An antibody Fv against a bacterial phosphatase-domain protein

An arginine sits next to a phenylalanine on a surface loop of our target, offering a positive charge and an aromatic ring side by side. The target is a phosphotyrosine protein phosphatase I domain-containing protein from Actinomycetota, and the binder is an antibody Fv. Every structure and every effect on binding described here was predicted by computer, and none was measured.

The target sequence: MTEPREIVVVCYGNICRSPMGEVLLQRALDERLGEGAILVTSAGIGADDGRPPSQGTIKAMAARGIDLRFTRSTYLTAAHAARAWRLYCMEQYQMDRVRALLDEHPERVMLLDGEEVPDPIGSGQQIYDEVALQIERLLPAVVDDIARAISAEEAPV

The starting Fv: VH: EVHLVESGGGLVQPGRSLRLSCAASGFFVRVYIMHWVRQAPGKGLEWVSDISKARNYPGYADSVKGRFTVSRDNAKNSLYLQMNSLRGEDTAIYYCAKAGSDLRGVISYTMAVWGQGTTVTVSS VL: DIQMTQSPILLSASVGDRVTITCRASQSVGNYLNWYQQRTNGSPRLLIYAASNLYSGVPSRFSGSGSGTDFTLTINSLQPDDEADYYCQQDYSYPGYTFGAGTRLEIK

Backbone model:
């Protein structure tokens, strides 16, 4: 039994955007590739470990049937980044910092379909909901690209 | 087919230690929240501990905090409960459980799939 | 700690009956309440999550209702296989997912 490929969704604090990206991408990949075929996690380049998600994120995901109440933030370590098959960052500067952590294959660090997702921290619920909608809009192309990449890796010779 | 098998129970004296194991098949323990739940003889269920997917963030019931440690070994696809400073009130059947999700991938804190349990008896 | 009080402690009923088991929380838990079944010498089995959602593979004769502090598990058209202990459990407060003390359902 082979461990699944890991995808890490990255933002700054791992309390607003990347928890949304993690669970929405996990759901989309489970639907496309089967439950548990890919492991999606999240982390933050400036995160404090062990913080709960923002209430805006909890509410936005609850509206989508996803319960994040007891999820906790994680600092992105070099070891975590190195073992990821791909990393998806919310902003360009985050992508640049993550690429600087890697010894090999910095091309596996990307934005979600080449688009930045703005930080909703400190904003009202409407902005959190807009971030969730933006991520959902981006995911079909991201999932298609992931599926193609896996097929290419598993093709004979 | 998802399957969980607990082991490592036995008779131990108060103040001693014991390590329980839970072997998983049909899924990867790294992908799901995993729980320990116990049931004292003739009593109801008591949640003991959980561990988050992938990040190993544990949670503990107040009754065991500081004495018990949950961990997992992804290579062996197994969950562990290290039980130190055991007391008479720790006597129970110990179950491991996998968190459930519906078919839509909803993350859940429920205890959807359970093992058969392993018995721990703490007695002089 | 959130205490979960179940009633009745013991319930005796016949095949075909409609039975209800109640669970009361010491403070509001919203809809964060689950129900489990445990047959004699068996492991627990999830029936209902989030107060009213039927878990996959659970027969439709089981249903859950309630919110806040008062919750009910209903079994319509009782079957012989339903003889078991039933537990409610809150997942509103973490850590410490509190279970009720259980209800024993016996079939006459």
């Amino acid at each position: 039994m082979t461990e699944p490929r890991e995808i890490v969704v990255v933002c700054y604090g791992n309390i607003c955007r990347s928890p949304m990206g993690e669970v929405l991408l996990q759901r989309a990949l489970d639907e496309r590739l089967g439950e548990g075929a890919i492991l999606v996690t999240s982390a933050g380049i400036g995160a404090d470990d062990g913080r709960p998600p923002s209430q805006g994120t909890i509410k936005a995901m609850a509206a989508r049937g996803i319960d994040l109440r007891f999820t906790r933030s994680t600092y992105l370590t070099a070891a975590h980044a190195a073992r990821a098959w791909r990393l998806y960052c919310m902003e360009q500067y985050q992508m640049d910092r993550v690429r600087a952590l890697l010894d090999e294959h910095p091309e596996r660090v990307m934005l979600l379909d080449g688009e930045e997702v703005p930080d909703p921290i400190g904003s009202g619920q409407q902005i959190y909901d807009e971030v969730a909608l933006q991520i959902e809009r981006l995911l079909p192309a991201v999932v298609d690209d992931i599926a193609r990449a896996i097929s290419a890796e598993e093709a004979p010779v | 087919e998802v399957h969980l098998v607990e082991s490592g129970g036995g008779l131990v004296q108060p103040g001693r230690s014991l390590r329980l194991s839970c072997a998983a098949s049909g899924f990867f323990v790294r992908v799901y929240i995993m729980h320990w739940v116990r049931q004292a003889p003739g009593k109801g269920l008591e949640w003991v501990s959980d561990i988050s997917k992938a990040r190993n963030y544990p949670g503990y019931a107040d009754s065991v905090k500081g004495r018990f440690t949950v961990s997992r070994d992804n290579a062996k696809n197994s969950l562990y409960l290290q039980m130190n400073s055991l007391r008479g009130e720790d006597t129970a059947i110990y179950y491991c459980a996998k968190a459930g999700s519906d078919l839509r991938g909803v993350i859940s804190y429920t205890m959807a799939v359970w093992g058969q349990g392993t018995t721990v008896t703490v007695s002089s | 700690d959130i205490q979960m009080t179940q009633s009745p402690i013991l319930l005796s009923a016949s095949v075909g009956d409609r039975v209800t088991i109640t669970c009361r929380a010491s403070q509001s838990v919203g809809n964060y309440l689950n129900w489990y079944q445990q047959r004699t010498n068996g492991s627990p089995r999830l029936l209902i999550y989030a107060a009213s959602n039927l878990y996959s593979g659970v027969p439709s004769r089981f249903s859950g209702s309630g919110s806040g502090t008062d919750f009910t598990l209903t079994i319509n058209s009782l079957q012989p296989d339903d003889e078991a202990d039933y537990y409610c459990q809150q997942d509103y407060s973490y850590p410490g997912y509190t279970f009720g003390a259980g209800t024993r359902l016996e079939i006459k």

Binder residues carry H: or L: for the heavy or light chain and are numbered sequentially, without an antibody scheme. Unprefixed residues are the target's, so our pair is Arg69 and Phe70.

At the start, the light chain and CDR-H3 gathered around that loop. CDR-H1 lay against the target's N-terminus, Glu6, Glu35 and Leu39, while CDR-H2 reached Glu22, Val40, Asp49 and Ser73. A script chose the mutations, and each variant was compared with the template, the best design up to that point.

We began with L:Y94E, in CDR-L3, and the modelled interface deteriorated sharply. L:Tyr94 had rested against Phe70, and with glutamate there the Fv could not be placed reliably. A carboxylate is a poor partner for a phenyl ring, which probably explains the loss.

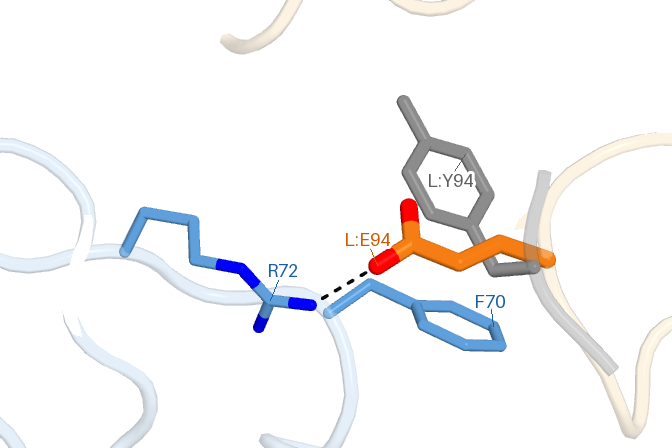
L:Y94E near Phe70 and Arg72, with the old side chain in gray, the new one in orange and target residues in blue. Throughout, dashed lines are the polar contacts of just the one model drawn; the text follows the consensus of the predictions, so the two can differ.

H:Y109I, in CDR-H3, made the Fv far less likely to bind, by the model. The tyrosine had lain against Asp67 and Phe70 and hydrogen-bonded to the backbone of Asp67, Arg69 and Phe70. Isoleucine is shorter and has no hydroxyl, so it presumably could not hold this loop, and no trustworthy binding mode emerged.

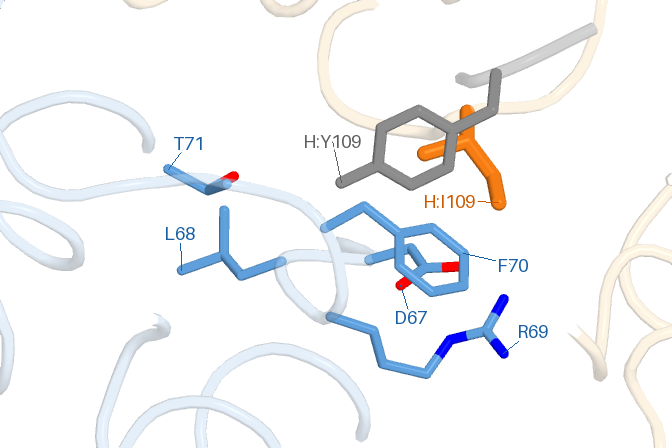
H:Y109I beside the target loop from Asp67 to Thr71.

With H:F28L, in CDR-H1, the modelled interface deteriorated. The phenylalanine had spread across Met1, Thr2, Glu3 and Pro4, whereas leucine reached only Met1 and Pro4. Farther away, H:Ile107 lost touch with Val23. The smaller side chain apparently covered too little of the N-terminus.

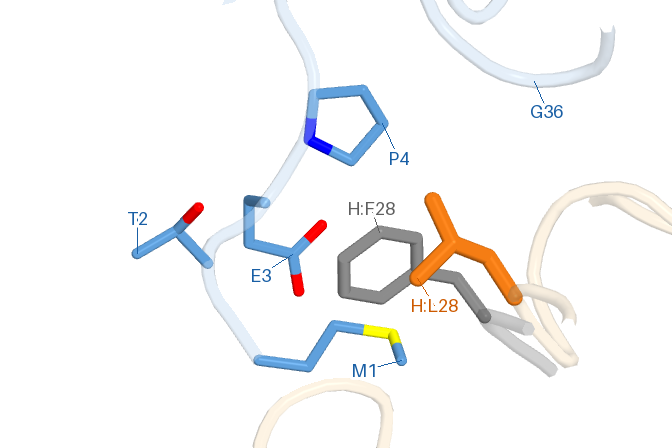
H:F28L with Met1 to Pro4 and Gly36.

Next came L:Y32I, in CDR-L1, which the model judged much less likely to bind. L:Tyr32 had leaned on Arg69, and without it the prediction gave no dependable arrangement. An aromatic face can make a cation–π interaction with arginine, something a branched aliphatic side chain cannot offer.

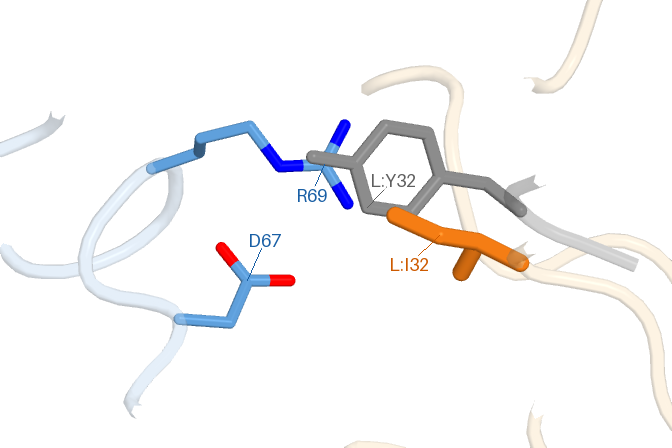
L:Y32I near Asp67 and Arg69.

H:F28M also left the Fv less likely to bind, by the model. Methionine gave up the ring's contacts with Met1 through Pro4 and settled against Gly36. H:Arg55 gained contact with Thr71 and Arg72, while H:Ser101 lost its hydrogen bond to Glu35. A flexible hydrophobic chain seemed no substitute for a flat ring.

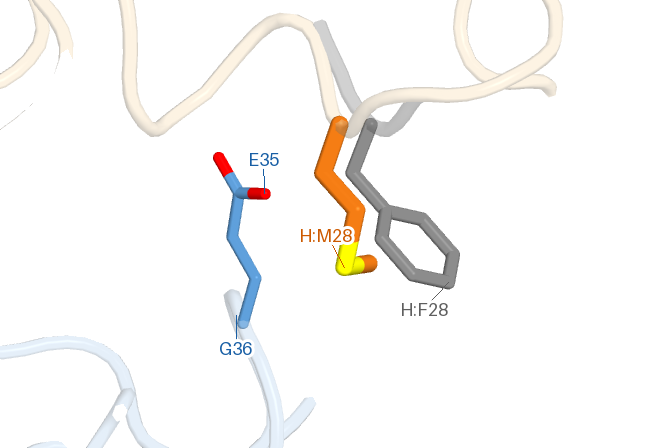
H:F28M near Glu35 and Gly36, with the old binder superposed on the new pose.

Under H:Y109D the modelled interface deteriorated severely. Aspartate kept none of the tyrosine's contacts with the loop, the salt bridge from L:Asp91 to Arg69 broke, and H:Val106 left Gly65. New contacts, from H:Lys53 to Gln26, L:Tyr32 to Asp67 and L:Tyr92 to Arg69, did not compensate. Taken with isoleucine, this suggested that the position needed tyrosine's combination of reach, ring and hydroxyl.

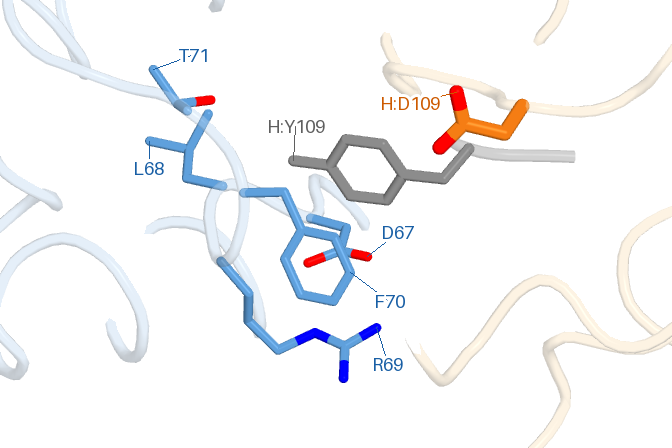
H:Y109D with Asp67, Leu68, Arg69, Phe70 and Thr71.

The H:F28S variant was less likely to bind, according to the model. Where phenylalanine had covered the N-terminus, serine merely grazed Pro4. Leucine, methionine and serine had each surrendered some or all of that surface, so broad aromatic coverage was probably what counted.

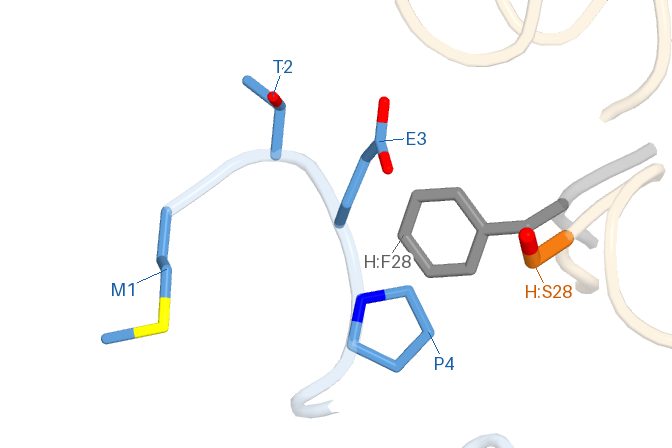
H:F28S beside Met1, Thr2, Glu3 and Pro4.

Back in CDR-L3, L:Y97H caused the modelled interface to deteriorate. The tyrosine had sat against Phe70, but histidine only brushed it, and H:Tyr109 lost its hydrogen bond to the Arg69 backbone. The smaller, more polar ring may have left this aromatic cluster too loose.

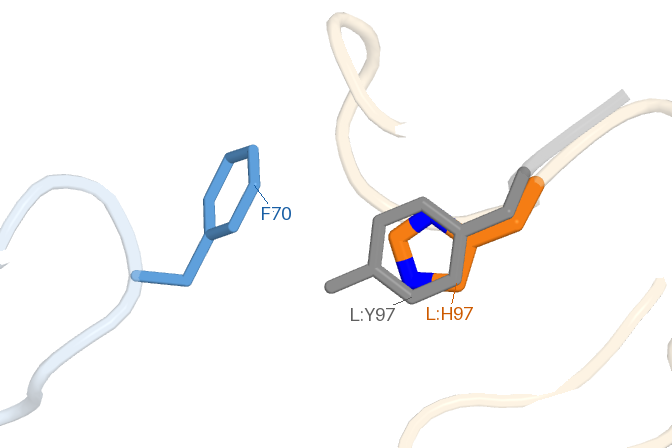
L:Y97H next to Phe70.

H:R55G, in CDR-H2, left the modelled interface essentially unchanged. The arginine had only skimmed Ser73 and Thr74. Glycine made no lasting contact, while neighbouring H:Asn56 picked up a hydrogen bond to Thr74. The long side chain seemed to contribute little, and the template stayed as it was.

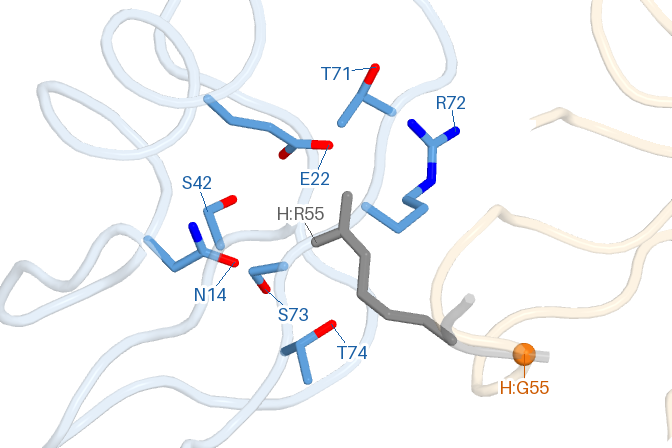
H:R55G with nearby target residues including Glu22 and Thr71 to Thr74.

After L:Y32G, the Fv was far less likely to bind, by the model. Glycine removed the side chain that had supported Arg69, and the complex could no longer be predicted with confidence. Added loop flexibility may have contributed, but the missing ring was the loss it shared with isoleucine.

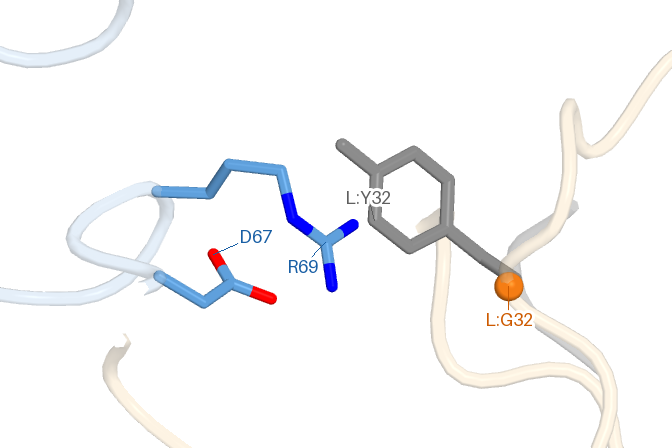
L:Y32G near Asp67 and Arg69, with the variant superposed on the earlier design's pose.

L:Y32M likewise brought a steep deterioration of the modelled interface. Methionine is long and can bend around a neighbour, yet putting it in place of the tyrosine against Arg69 gave no credible docking. All three substitutions here were consistent with Arg69 needing an aromatic partner.

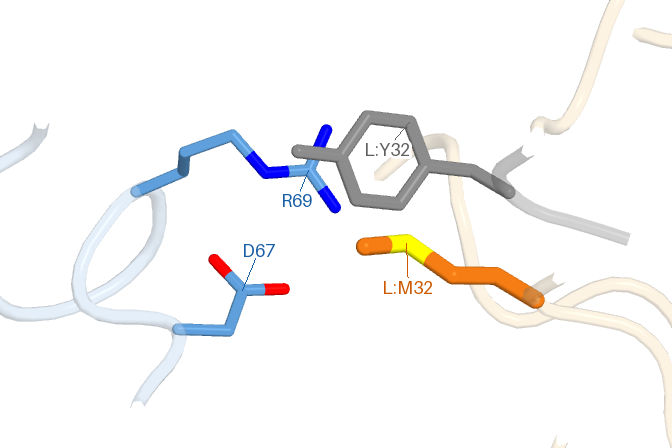
L:Y32M beside Asp67 and Arg69.

The charge reversal H:R30E, in CDR-H1, was about as likely to bind as the template, by the model. The arginine had formed a salt bridge with Glu6 and touched Leu39, but it also sat near the like-charged Arg83. Glutamate lay against Pro4 instead. H:Lys53 gained a hydrogen bond to Gln26 and contact with Leu39, while H:Tyr32 lost its hydrogen bond to Glu35. Gains and losses may have cancelled, and the mutation was not kept.

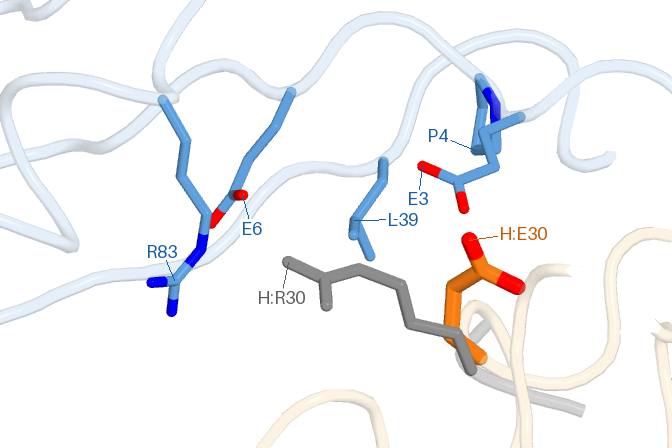
H:R30E among Glu3, Pro4, Glu6, Leu39 and Arg83.

With H:F27L, also in CDR-H1, the modelled interface improved. Phenylalanine and leucine alike made only glancing contact with Met1, so the contacts did not explain the gain. This position often faces into the antibody, and leucine may have subtly adjusted the loop. The variant became the new template.

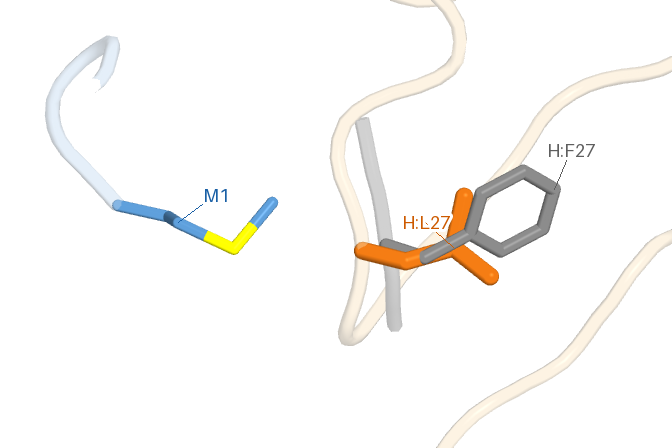
H:F27L near Met1.

On that template, H:Y57D in CDR-H2 made no appreciable difference to the modelled interface. The tyrosine, which now lay against Arg72, gave way to an aspartate with no persistent target contact. H:Arg55 formed hydrogen bonds to the backbone of Arg72 and Ser73, perhaps making up for the ring. The template kept its tyrosine.

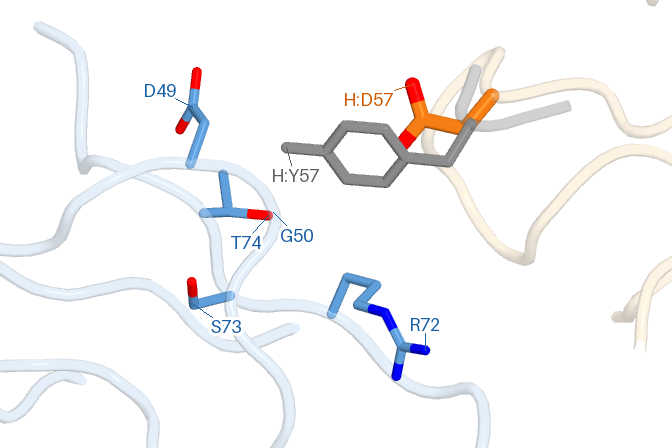
H:Y57D with Asp49, Gly50 and Arg72 to Thr74.

H:S101I, in CDR-H3, lowered the modelled likelihood of binding. In this template the serine only just reached Glu35, and isoleucine had no stable contact with the target. So small a change in contacts explained little, though a bulky nonpolar group may suit this spot near a carboxylate less well than a hydroxyl.

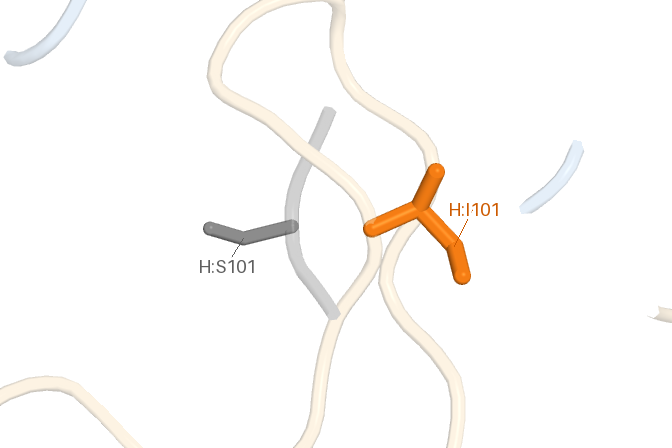
H:S101I, with the old binder superposed on the new pose and no target residue close enough to draw.

H:G105L, further along CDR-H3, made the Fv far more likely to bind, by the model. The glycine had faintly touched Gly65, and leucine itself held no consistent contact. Its neighbour H:Val106, however, now nestled against Val23 and Gln26, while H:Ile107 gave up a backbone-to-backbone hydrogen bond with Asp67. The benefit was probably indirect: replacing a flexible glycine may have favored a loop shape that pressed H:Val106 onto the target's helix. This mutation was carried forward.

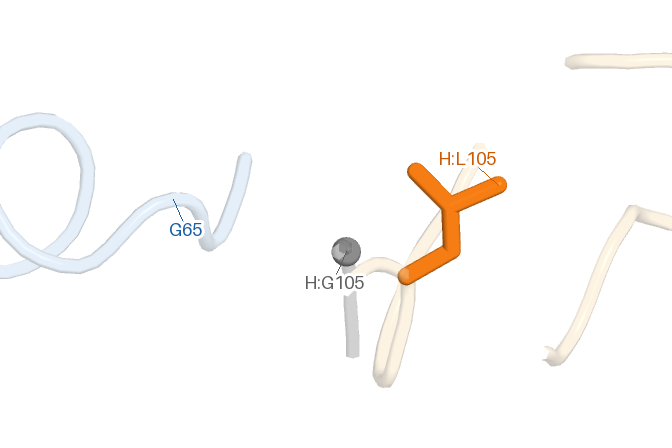
H:G105L near Gly65.

The best design overall was therefore H:F27L/G105L. It had a confidently predicted interface and was far more likely to bind than the starting Fv, by the model.

Its sequence: VH: EVHLVESGGGLVQPGRSLRLSCAASGLFVRVYIMHWVRQAPGKGLEWVSDISKARNYPGYADSVKGRFTVSRDNAKNSLYLQMNSLRGEDTAIYYCAKAGSDLRLVISYTMAVWGQGTTVTVSS VL: DIQMTQSPILLSASVGDRVTITCRASQSVGNYLNWYQQRTNGSPRLLIYAASNLYSGVPSRFSGSGSGTDFTLTINSLQPDDEADYYCQQDYSYPGYTFGAGTRLEIK

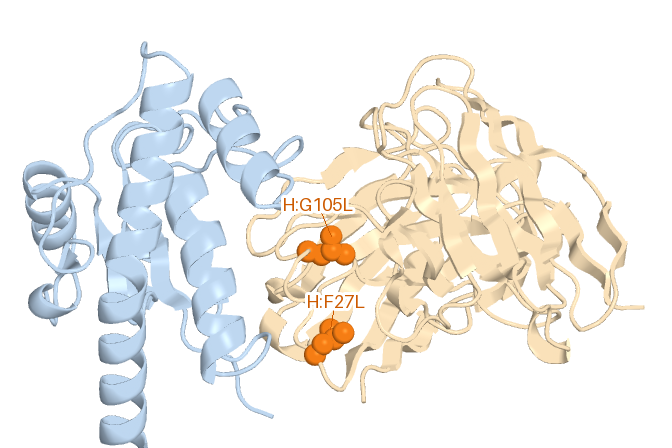
The whole final complex, with the target in pale blue, the binder in pale orange and the side chains that differ from the start as orange spheres.

So what does this target want? Above all, the predictions favor aromatic side chains around Arg69 and Phe70: H:Tyr109 bonding to the loop backbone, L:Tyr32 against the arginine, and L:Tyr94 and L:Tyr97 against the phenylalanine. They also favor a broad ring, H:Phe28, over the N-terminus, and serine over isoleucine at H:101, beside Glu35. The final model retained salt bridges from L:Asp91 to Arg69 and from H:Lys53 to Glu22, although neither binder position was varied.

The predictions favor leucine at H:27 and H:105, where it seemed to act indirectly. In the final model, the hydrophobic H:Leu103, H:Val106 and H:Ile107 lay along the helix from Val23 to Asp30. H:30, H:55 and H:57 each tolerated a drastic substitution and appear to leave room for exploration. What the predictions advise against is trading the aromatics at H:28, H:109, L:32, L:94 or L:97 for smaller, aliphatic or acidic side chains, most of all around Arg69 and Phe70.